User: The target is MJ0155, an uncharacterized ferredoxin from Methanocaldococcus jannaschii.

Target sequence: MNPKIIVLNPEKCTKCYDCINICKEIHGESRVRKVDGIPIFCMQCENAPCKEICPVDAIYLKDGIPIVDKERCIACGMCAIACPIGAIFIKNRVAHKCTLCLDVDRITPACVEACKDKALLLVSEETLDMMKEEKRKKILKILREEAKENL

Starting minibinder, 85 residues: GSLKERVIELRKRRFFELADELRRKFGMDMSNFERAIEEDDGEAIRQHYVLWQKSKDPEVRRTFMKFMRDFMKEAKRFVREVRAQ

A model of the two together, with the target as the first chain:
């Protein structure tokens, strides 16, 4: 069974960043980063590039969700380079990515519950292909603008 | 050095080789990418990765993807060898 993913509706988001703040409170460090002011949520890829590129095999699957083993991780940054949307990143000597709060036994991710704008949706596999494509296109557009500025 | 440092040095060397190959085959200006490698600027490296992965030129895409497949295998083998010492 493929995991659900979190999708942000940018038209509803007021950029209050409660999602990032609650994620940090629950996990000790936020697993959601901002790209051009927009919170970026991991797509929970089936063939996760972050897992495939890890030279120490620190990323494993639990219920289809890639999870970082903090004990194996050496913070080398390979996973952050390989993620096309930048949803995994190195901070405080370890890789961080969203786990849908699976590792703290929540049914609904805390960020979804905390979003007063109701801008975050947890979506099923049937909706996923269309929304993944739409979400990916929006995120990639933002990242391409950053790349042009840096190139 | 540490395993982290050795993996980063391997990546740096291999990405400079990729820059040389892309410059040689396609005439690309690689100066920004080479700066990102030298500074170990992972975000800048990722952004170049995304651009080449989505290049309109299929030969650029093929060259890049082959490099990444080979590099991933090399990095895993390298770590196994270091740990066996």
């Amino acid at each position: 069974m493929n995991p659900k993913i979190i999708v942000l509706n940018p038209e509803k988001c007021t950029k209050c960043y409660d999602c990032i703040n609650i994620c940090k409170e629950i996990h000790g460090e936020s697993r959601v980063r901002k790209v051009d002011g927009i919170p970026i949520f991991c797509m929970q890829c089936e063939n996760a590039p972050c897992k495939e590129i890890c030279p120490v095999d620190a990323i494993y699957l639990k219920d289809g969700i890639p999870i970082v083993d903090k004990e194996r991780c050496i913070a080398c940054g390979m996973c952050a380079i390989a993620c096309p949307i930048g949803a995994i990143f190195i901070k405080n000597r370890v890789a961080h990515k969203c786990t849908l709060c699976l590792d703290v036994d929540r049914i609904t991710p805390a960020c979804v519950e905390a979003c007063k704008d109701k801008a975050l949706l947890l979506v099923s596999e049937e909706t996923l292909d269309m929304m993944k494509e739409e979400k990916r296109k929006k995120i990639l557009k933002i990242l391409r603008e950053e790349a042009k500025e840096n190139l | 050095g540490s395993l982290k440092e050795r993996v980063i040095e391997l990546r740096k060397r291999r990405f400079f080789e990729l820059a040389d190959e892309l410059r040689r085959k396609f005439g690309m200006d690689m100066s920004n990418f080479e700066r990102a490698i030298e500074e170990d600027d992972g975000e800048a490296i990722r952004q170049h990765y995304v651009l080449w992965q989505k290049s309109k030129d299929p030969e650029v895409r093929r060259t890049f993807m082959k490099f990444m497949r080979d590099f991933m295998k090399e990095a895993k083998r390298f770590v196994r060898e270091v740990r066996a010492q």

Where does the binder sit?

Model: All structures and binding effects here come from computation, not measurement. Binder helix 1 lies along target Ile74 to Ile81, helix 3 spans target Ile81, Pro84 and the C-terminal region, and helix 4 covers target Glu52 to Asp57. Each trial is compared with the parent, the best design so far.

User: What happens with binder mutations Lys54 to Phe and Met72 to Arg?

Model: Predicted affinity rises, and this becomes the parent. Lys54 only grazes target Arg144, whereas Phe54 rests against target Pro84 and Leu140. Arg72 keeps methionine's contacts with target Glu52 and Ile53 and adds a salt bridge to that glutamate. Either nonpolar packing or charge pairing could explain the gain.

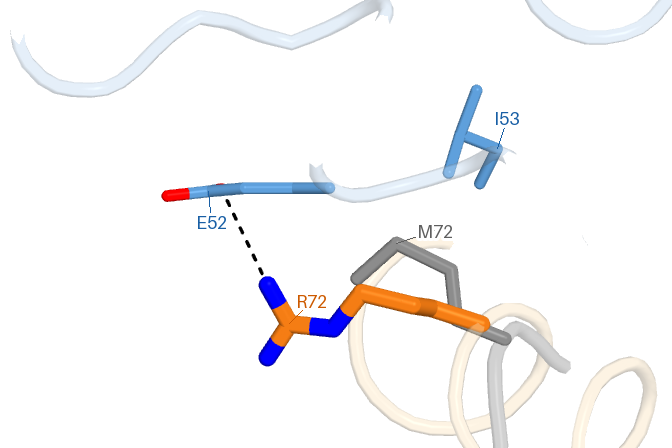
Met72 to Arg beside target Glu52 and Ile53, with the old side chain gray, the new one orange and target residues blue. Throughout, dashed lines are the polar contacts of just the one model drawn; a bond that most other predictions lack is treated as absent in the text.

User: And Gln47 to Lys with Arg69 to Lys?

Model: Predicted affinity is slightly higher, so both carry forward. Position 47 trades contact with target Ala147 for a salt bridge to target Glu146, while position 69 stays off the interface. Binder Arg72 loses its salt bridge, perhaps limiting the benefit.

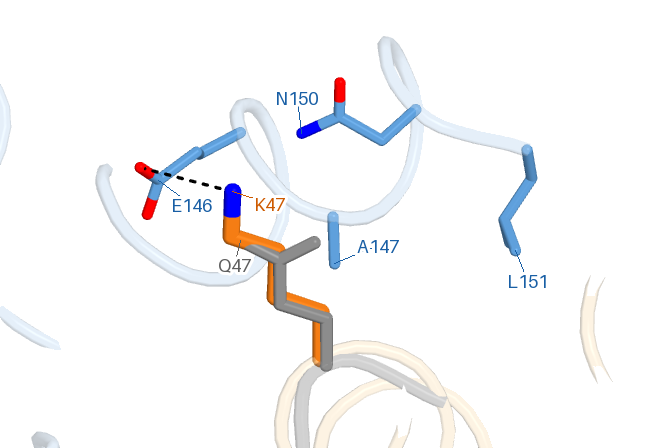
Gln47 to Lys near target Glu146 and Ala147.

User: What about Lys4 to Arg and Lys47 to Gln?

Model: Computed binding is about the same, and the parent stays. Arg4 keeps touching target Ala75, hydrogen-bonds to its backbone and reaches target Ile74. Gln47 gives up target Glu146, but binder Arg46 takes over that salt bridge, possibly compensating.

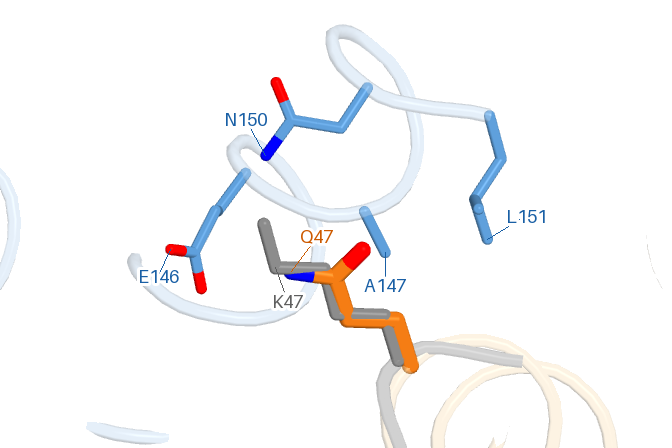
Lys47 to Gln near target Glu146, Ala147 and Leu151.

User: Lys47 to Asn with Phe54 to Met?

Model: Predicted affinity falls. Asn47 touches target Ala147 instead of pairing with Glu146, and Met54 leaves target Pro84 and Leu140 for Arg144. The salt bridge from binder Glu43 to target Arg33 also disappears, suggesting that helix 3 sits less well.

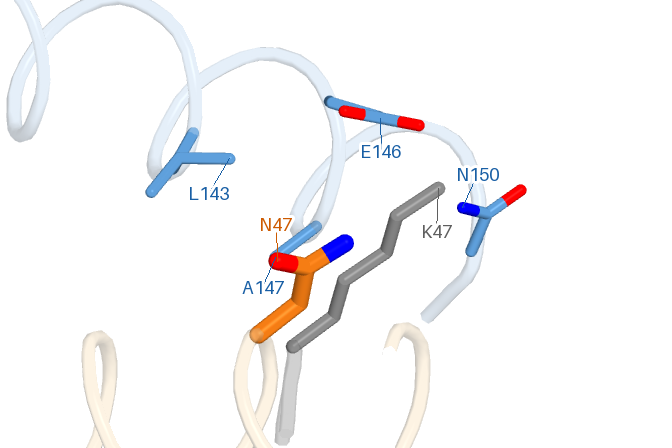
Lys47 to Asn beside target Glu146 and Ala147.

User: How do Lys47 to Tyr and Leu51 to Tyr fare?

Model: They score level with the parent. Tyr47 lies against target Glu146, Ala147 and Asn150, while position 51 moves from target Arg144 and Ala147 to Lys148 and Leu151. Packing by the broad rings may offset the lost salt bridge.

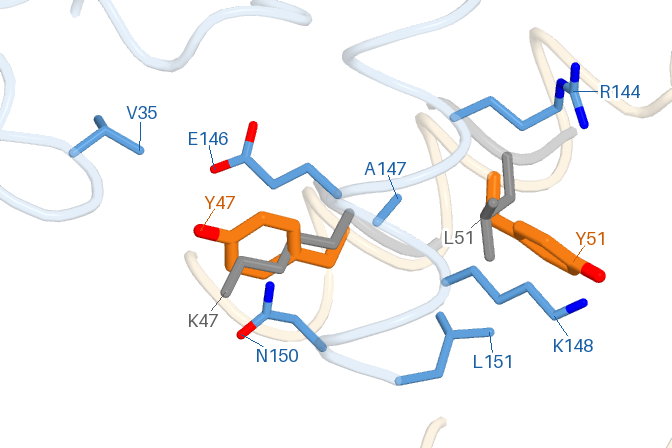
Lys47 to Tyr and Leu51 to Tyr near target Glu146, Ala147, Lys148 and Leu151.

User: Take Leu10 to Phe, Ile45 to Leu, Lys47 to Gln and Lys56 to Asp.

Model: Computed binding goes down. Phe10 stays clear of the target, Leu45 retains target Ile81, Gln47 loses the salt bridge, and Asp56 just brushes target Arg144. Binder Phe15 separates from target Met78 and Ile81, and binder Val79 from target Val56. That thinner packing may matter, though no single mutation can be blamed.

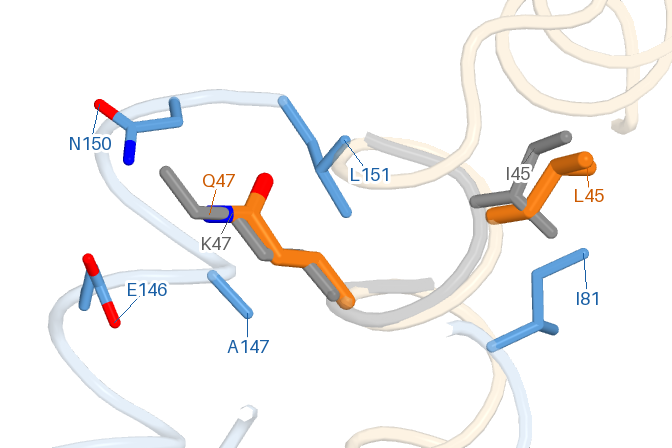
Lys47 to Gln and Ile45 to Leu with target Ile81, Glu146 and Ala147.

User: Lys4 to Arg with Lys47 to Met?

Model: Predicted affinity hardly moves. Arg4 again bonds to the backbone of target Ala75, and Met47 replaces the salt bridge with packing along target Glu146, Ala147 and Asn150. Position 47 seems not to need a charge.

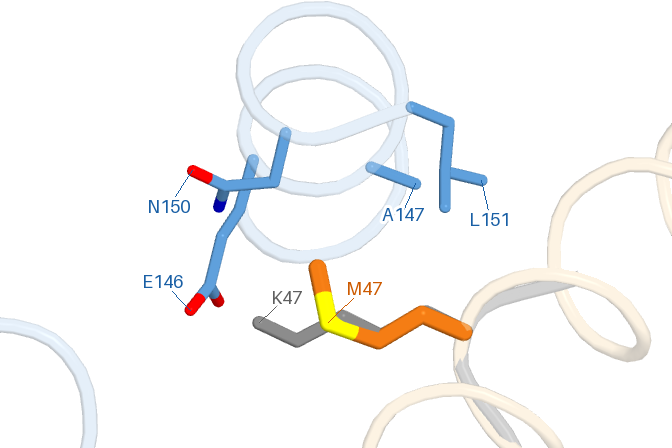
Lys47 to Met beside target Glu146, Ala147 and Asn150.

User: And Lys4 to Arg with Ile45 to Leu?

Model: This trial roughly ties the parent. Leucine covers target Ile81 as isoleucine does. Arg4 gains its backbone hydrogen bond but approaches target Arg93, where repulsion could cancel the benefit.

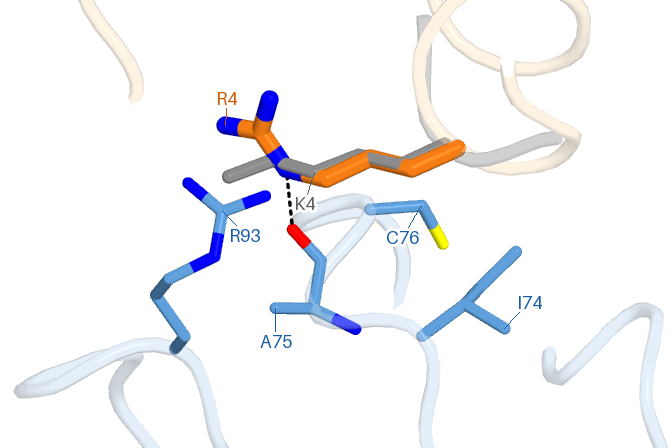
Lys4 to Arg near target Ile74, Ala75 and Arg93.

User: What do Phe71 to Leu and Ala75 to Gly do?

Model: Computed binding is essentially unchanged. Leu71 keeps target Met78 and adds target Ile53, so an aromatic ring appears dispensable. Binder position 75 only skims target Pro55 either way.

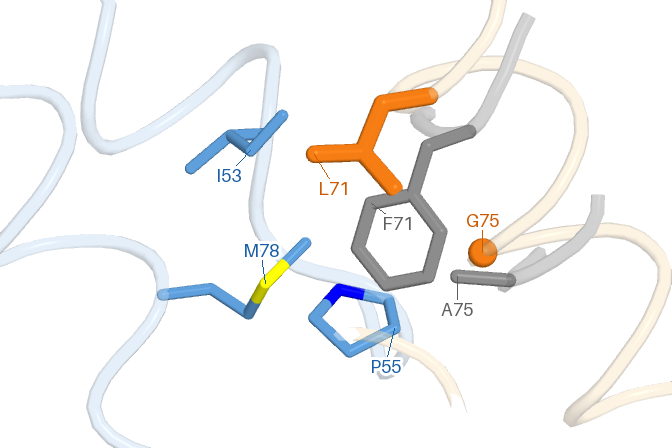
Phe71 to Leu and Ala75 to Gly with target Ile53, Pro55 and Met78.

User: Arg46 to Trp and Val50 to Asp?

Model: Predicted affinity falls sharply. In the parent, Arg46 lies against target Ile81, Cys83 and Gly86 and hydrogen-bonds to the backbone of target Pro84, a residue Val50 also touches. The variant cannot be placed reliably, so its contacts are unknown. Burying a carboxylate beside proline is one plausible cost.

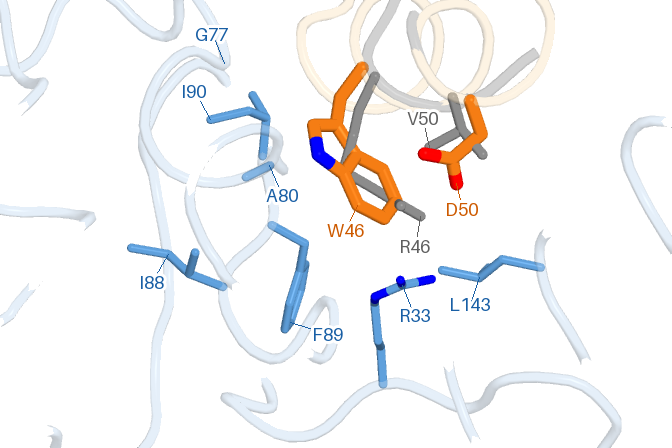
Arg46 to Trp and Val50 to Asp near target Arg33, Ala80 and Ile90, with the old binder overlaid on the new pose.

User: How about Lys4 to Arg, Val7 to Ala, Arg14 to Lys and Phe54 to Asn?

Model: They score far below the parent. Ala7 scarcely reaches target Ile74 and Cys76, which valine covers, and binder Leu3 and Glu43 lose their partners too. Asn54 leaves target Pro84, Arg4 bonds to the target backbone, and position 14 remains out of contact. Since Arg4 is tolerated elsewhere, lost nonpolar packing is a likelier cause.

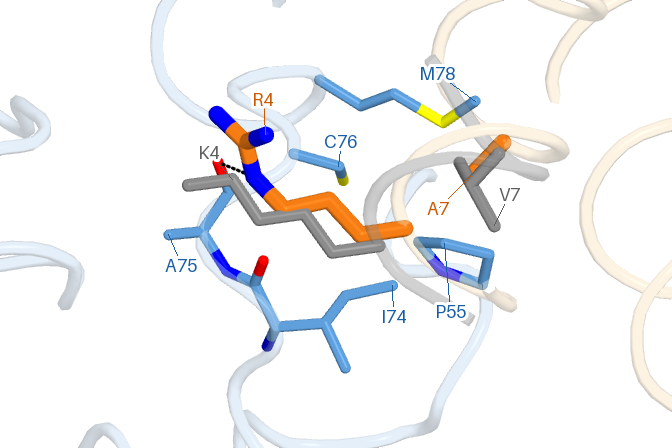
Lys4 to Arg and Val7 to Ala beside target Ile74, Ala75 and Cys76.

User: Leu3 to Trp with Phe15 to Ile?

Model: Predicted affinity is much lower, and no dependable pose emerges. The parent sets Leu3 against target Ile74 and Phe15 against target Met78 and Ile81. Tryptophan may be too bulky, or isoleucine too short.

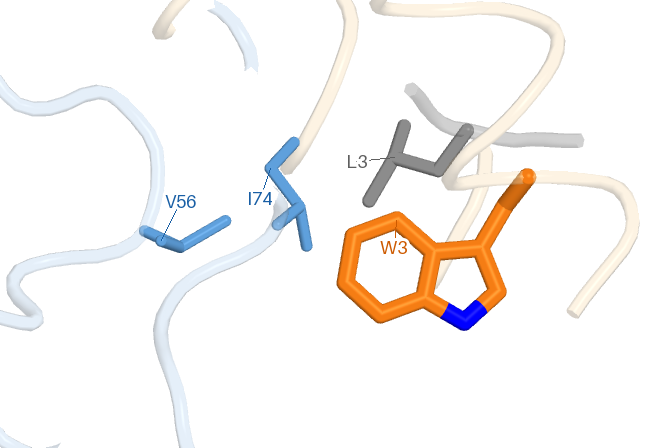
Leu3 to Trp near target Val56 and Ile74.

User: And Phe15 to Ile with Val50 to Met?

Model: Computed binding goes down steeply, again with an uncertain pose. The shared Ile15 casts suspicion on losing the ring, but replacing compact valine against target Pro84 could also hurt.

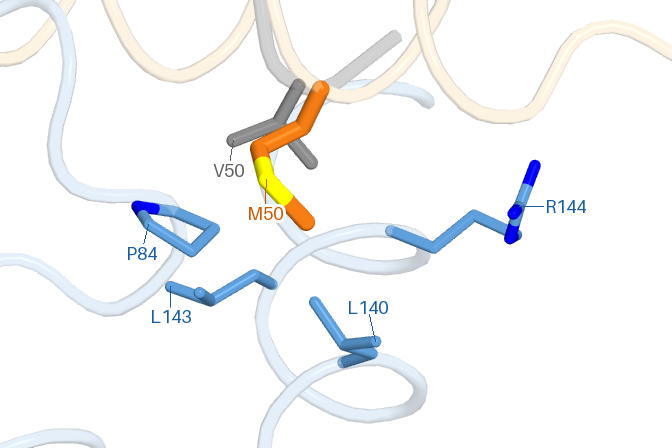
Val50 to Met near target Pro84, Leu140 and Leu143.

User: What about Lys4 to Arg, Leu10 to Phe, Gly42 to Leu and Lys47 to Gln?

Model: Predicted affinity increases slightly, making this the parent. Gly42 hardly meets target Ile81, whereas Leu42 nestles among target Gly77, Ile81 and Ile90. Arg4 bonds to the backbone of target Ala75, Phe10 makes no lasting contact, and Gln47 drops the salt bridge. Leucine filling an empty space is a reasonable explanation, though the trial does not isolate it.

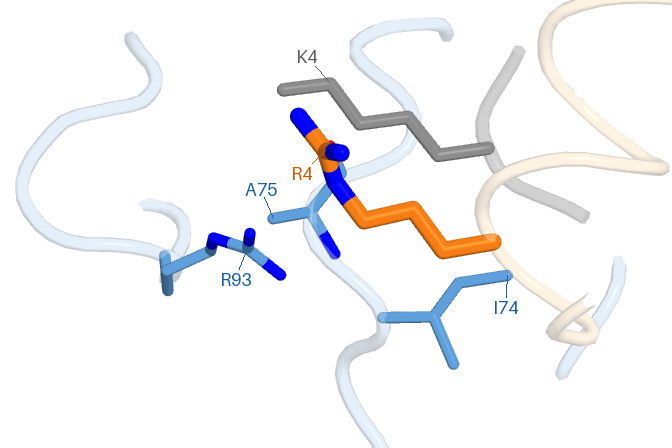
Lys4 to Arg beside target Ile74, Ala75 and Arg93.

User: Gln47 to Val and Lys76 to Ser?

Model: Predicted affinity decreases. Val47 gains contact with target Ala147 and Leu151, but Ser76 loses lysine's salt bridge to target Asp57 and its hydrogen bond to the backbone of target Cys54. Given the tolerance at position 47, the short, uncharged serine is the likelier cause.

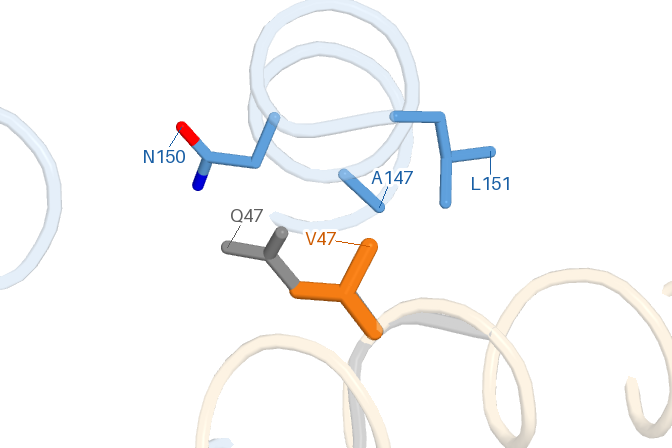
Gln47 to Val near target Ala147, Asn150 and Leu151, with the old binder overlaid on the new pose.

User: Consider Leu3 to Val, Met68 to Leu, Phe71 to Met and Ala75 to Val.

Model: This scores below the parent. Val3 draws back from target Ile74, Leu68 and Met71 miss target Ile53, and position 75 switches from target Met78 to Pro55. Binder Leu42 also loses target Gly77 and Ile90. Several small packing losses may add up.

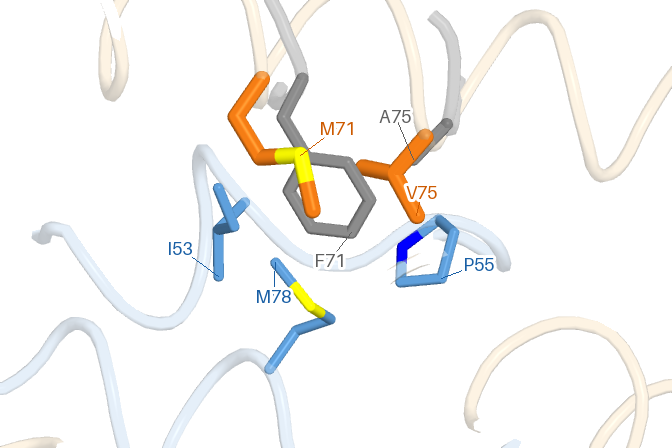
Phe71 to Met and Ala75 to Val with target Ile53, Pro55 and Met78.

User: Phe54 to Asn with Arg72 to Lys?

Model: Predicted affinity holds about steady, and the parent stays. Asn54 loses target Pro84, while Lys72 keeps target Ile53 but not Glu52. New hydrogen bonds from binder Arg4 and Gln47 might compensate, so Phe54 does not look essential in this parent.

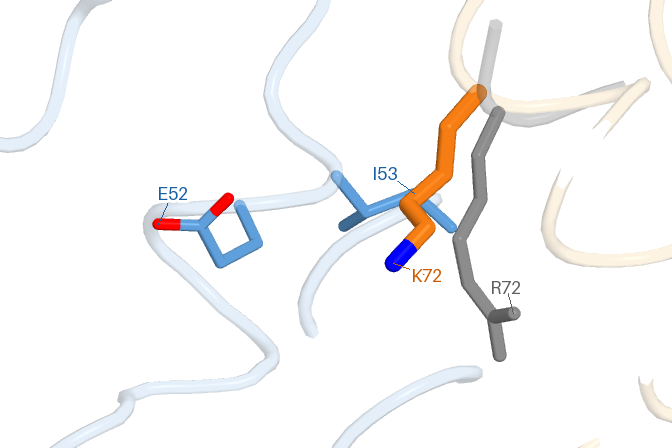
Arg72 to Lys beside target Glu52 and Ile53.

User: What of Arg46 to Trp, Tyr49 to Ser, Arg72 to His and Ala75 to Met?

Model: Computed binding goes down. Trp46 keeps target Ile81 and Gly86, but the backbone hydrogen bond moves from target Pro84 to Cys83. Ser49 nearly loses target Ile81, His72 loses target Glu52, and Met75 adds target Pro55. Binder Val50 also leaves target Pro84, suggesting a poorer fit around that loop.

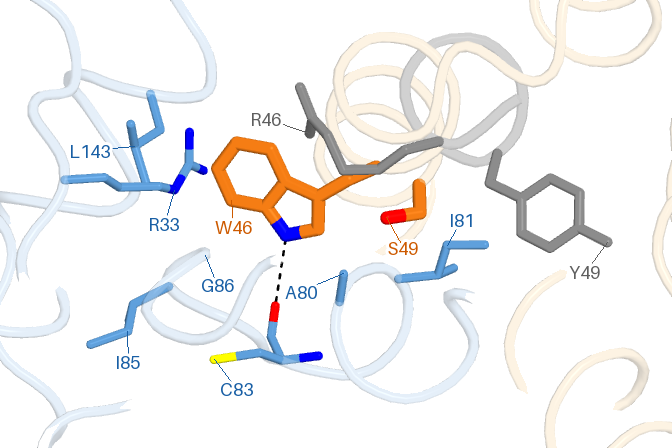
Arg46 to Trp and Tyr49 to Ser near target Ile81, Cys83 and Gly86.

User: And Arg4 to Tyr, Arg46 to Leu, Leu51 to Phe and Arg83 to Lys?

Model: Predicted affinity is far lower, and the pose shifts. Tyr4 and Leu46 lose the arginines' hydrogen bonds to the target backbone, and Leu46 only grazes target Ala80 and Ile81. Phe51 adds target Lys148 and Lys83 pairs with target Asp57, apparently without making up the loss. Removing Arg46 may unseat helix 3.

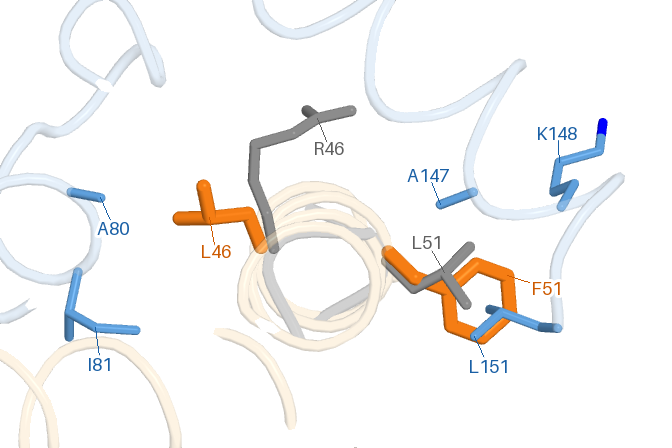
Arg46 to Leu and Leu51 to Phe near target Ile81, Lys148 and Leu151, with the old binder overlaid on the new pose.

User: Which design is best overall?

Model: The parent containing Leu42, whose predicted affinity is far higher than the start's and whose interface is modelled confidently. It carries Lys4 to Arg, Leu10 to Phe, Gly42 to Leu, Lys54 to Phe, Arg69 to Lys and Met72 to Arg, with position 47 back at Gln.

Final sequence: GSLRERVIEFRKRRFFELADELRRKFGMDMSNFERAIEEDDLEAIRQHYVLWQFSKDPEVRRTFMKFMKDFRKEAKRFVREVRAQ

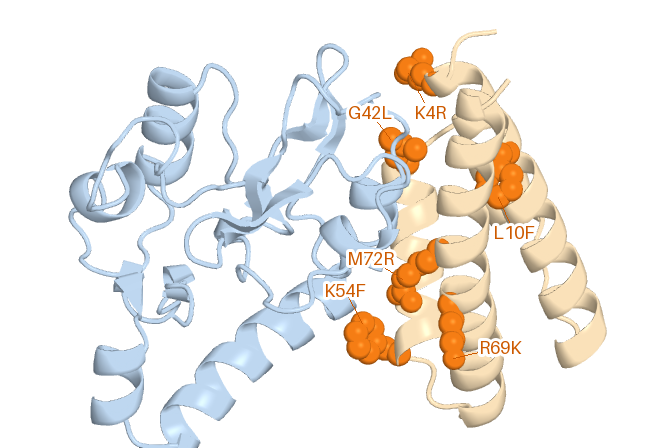
The final complex, with the target pale blue, the binder pale orange and side chains that differ from the start as orange spheres.

User: So what does this target want from a binder?

Model: The predictions favor close nonpolar packing, though grouped mutations make individual roles inferences. Binder Leu3, Val7 and Ile8 cover target Ile74 and Cys76. Binder Phe15, Leu42, Ile45 and Tyr49 surround target Ile81, compact Val50 meets target Pro84, and Phe or Leu at 71 covers target Ile53 and Met78.

They also favor long, basic side chains that reach the target backbone, as binder Arg11, Arg46 and Lys76 do, and salt bridges from binder Glu43 to target Arg33 and binder Lys76 to target Asp57. Binder position 47 is permissive, and 4 and 72 accept Lys or Arg. The predictions argue against shortening binder Val7, Phe15, Tyr49 or Lys76, resizing Leu3, replacing Arg46, or putting charge or extra length at position 50.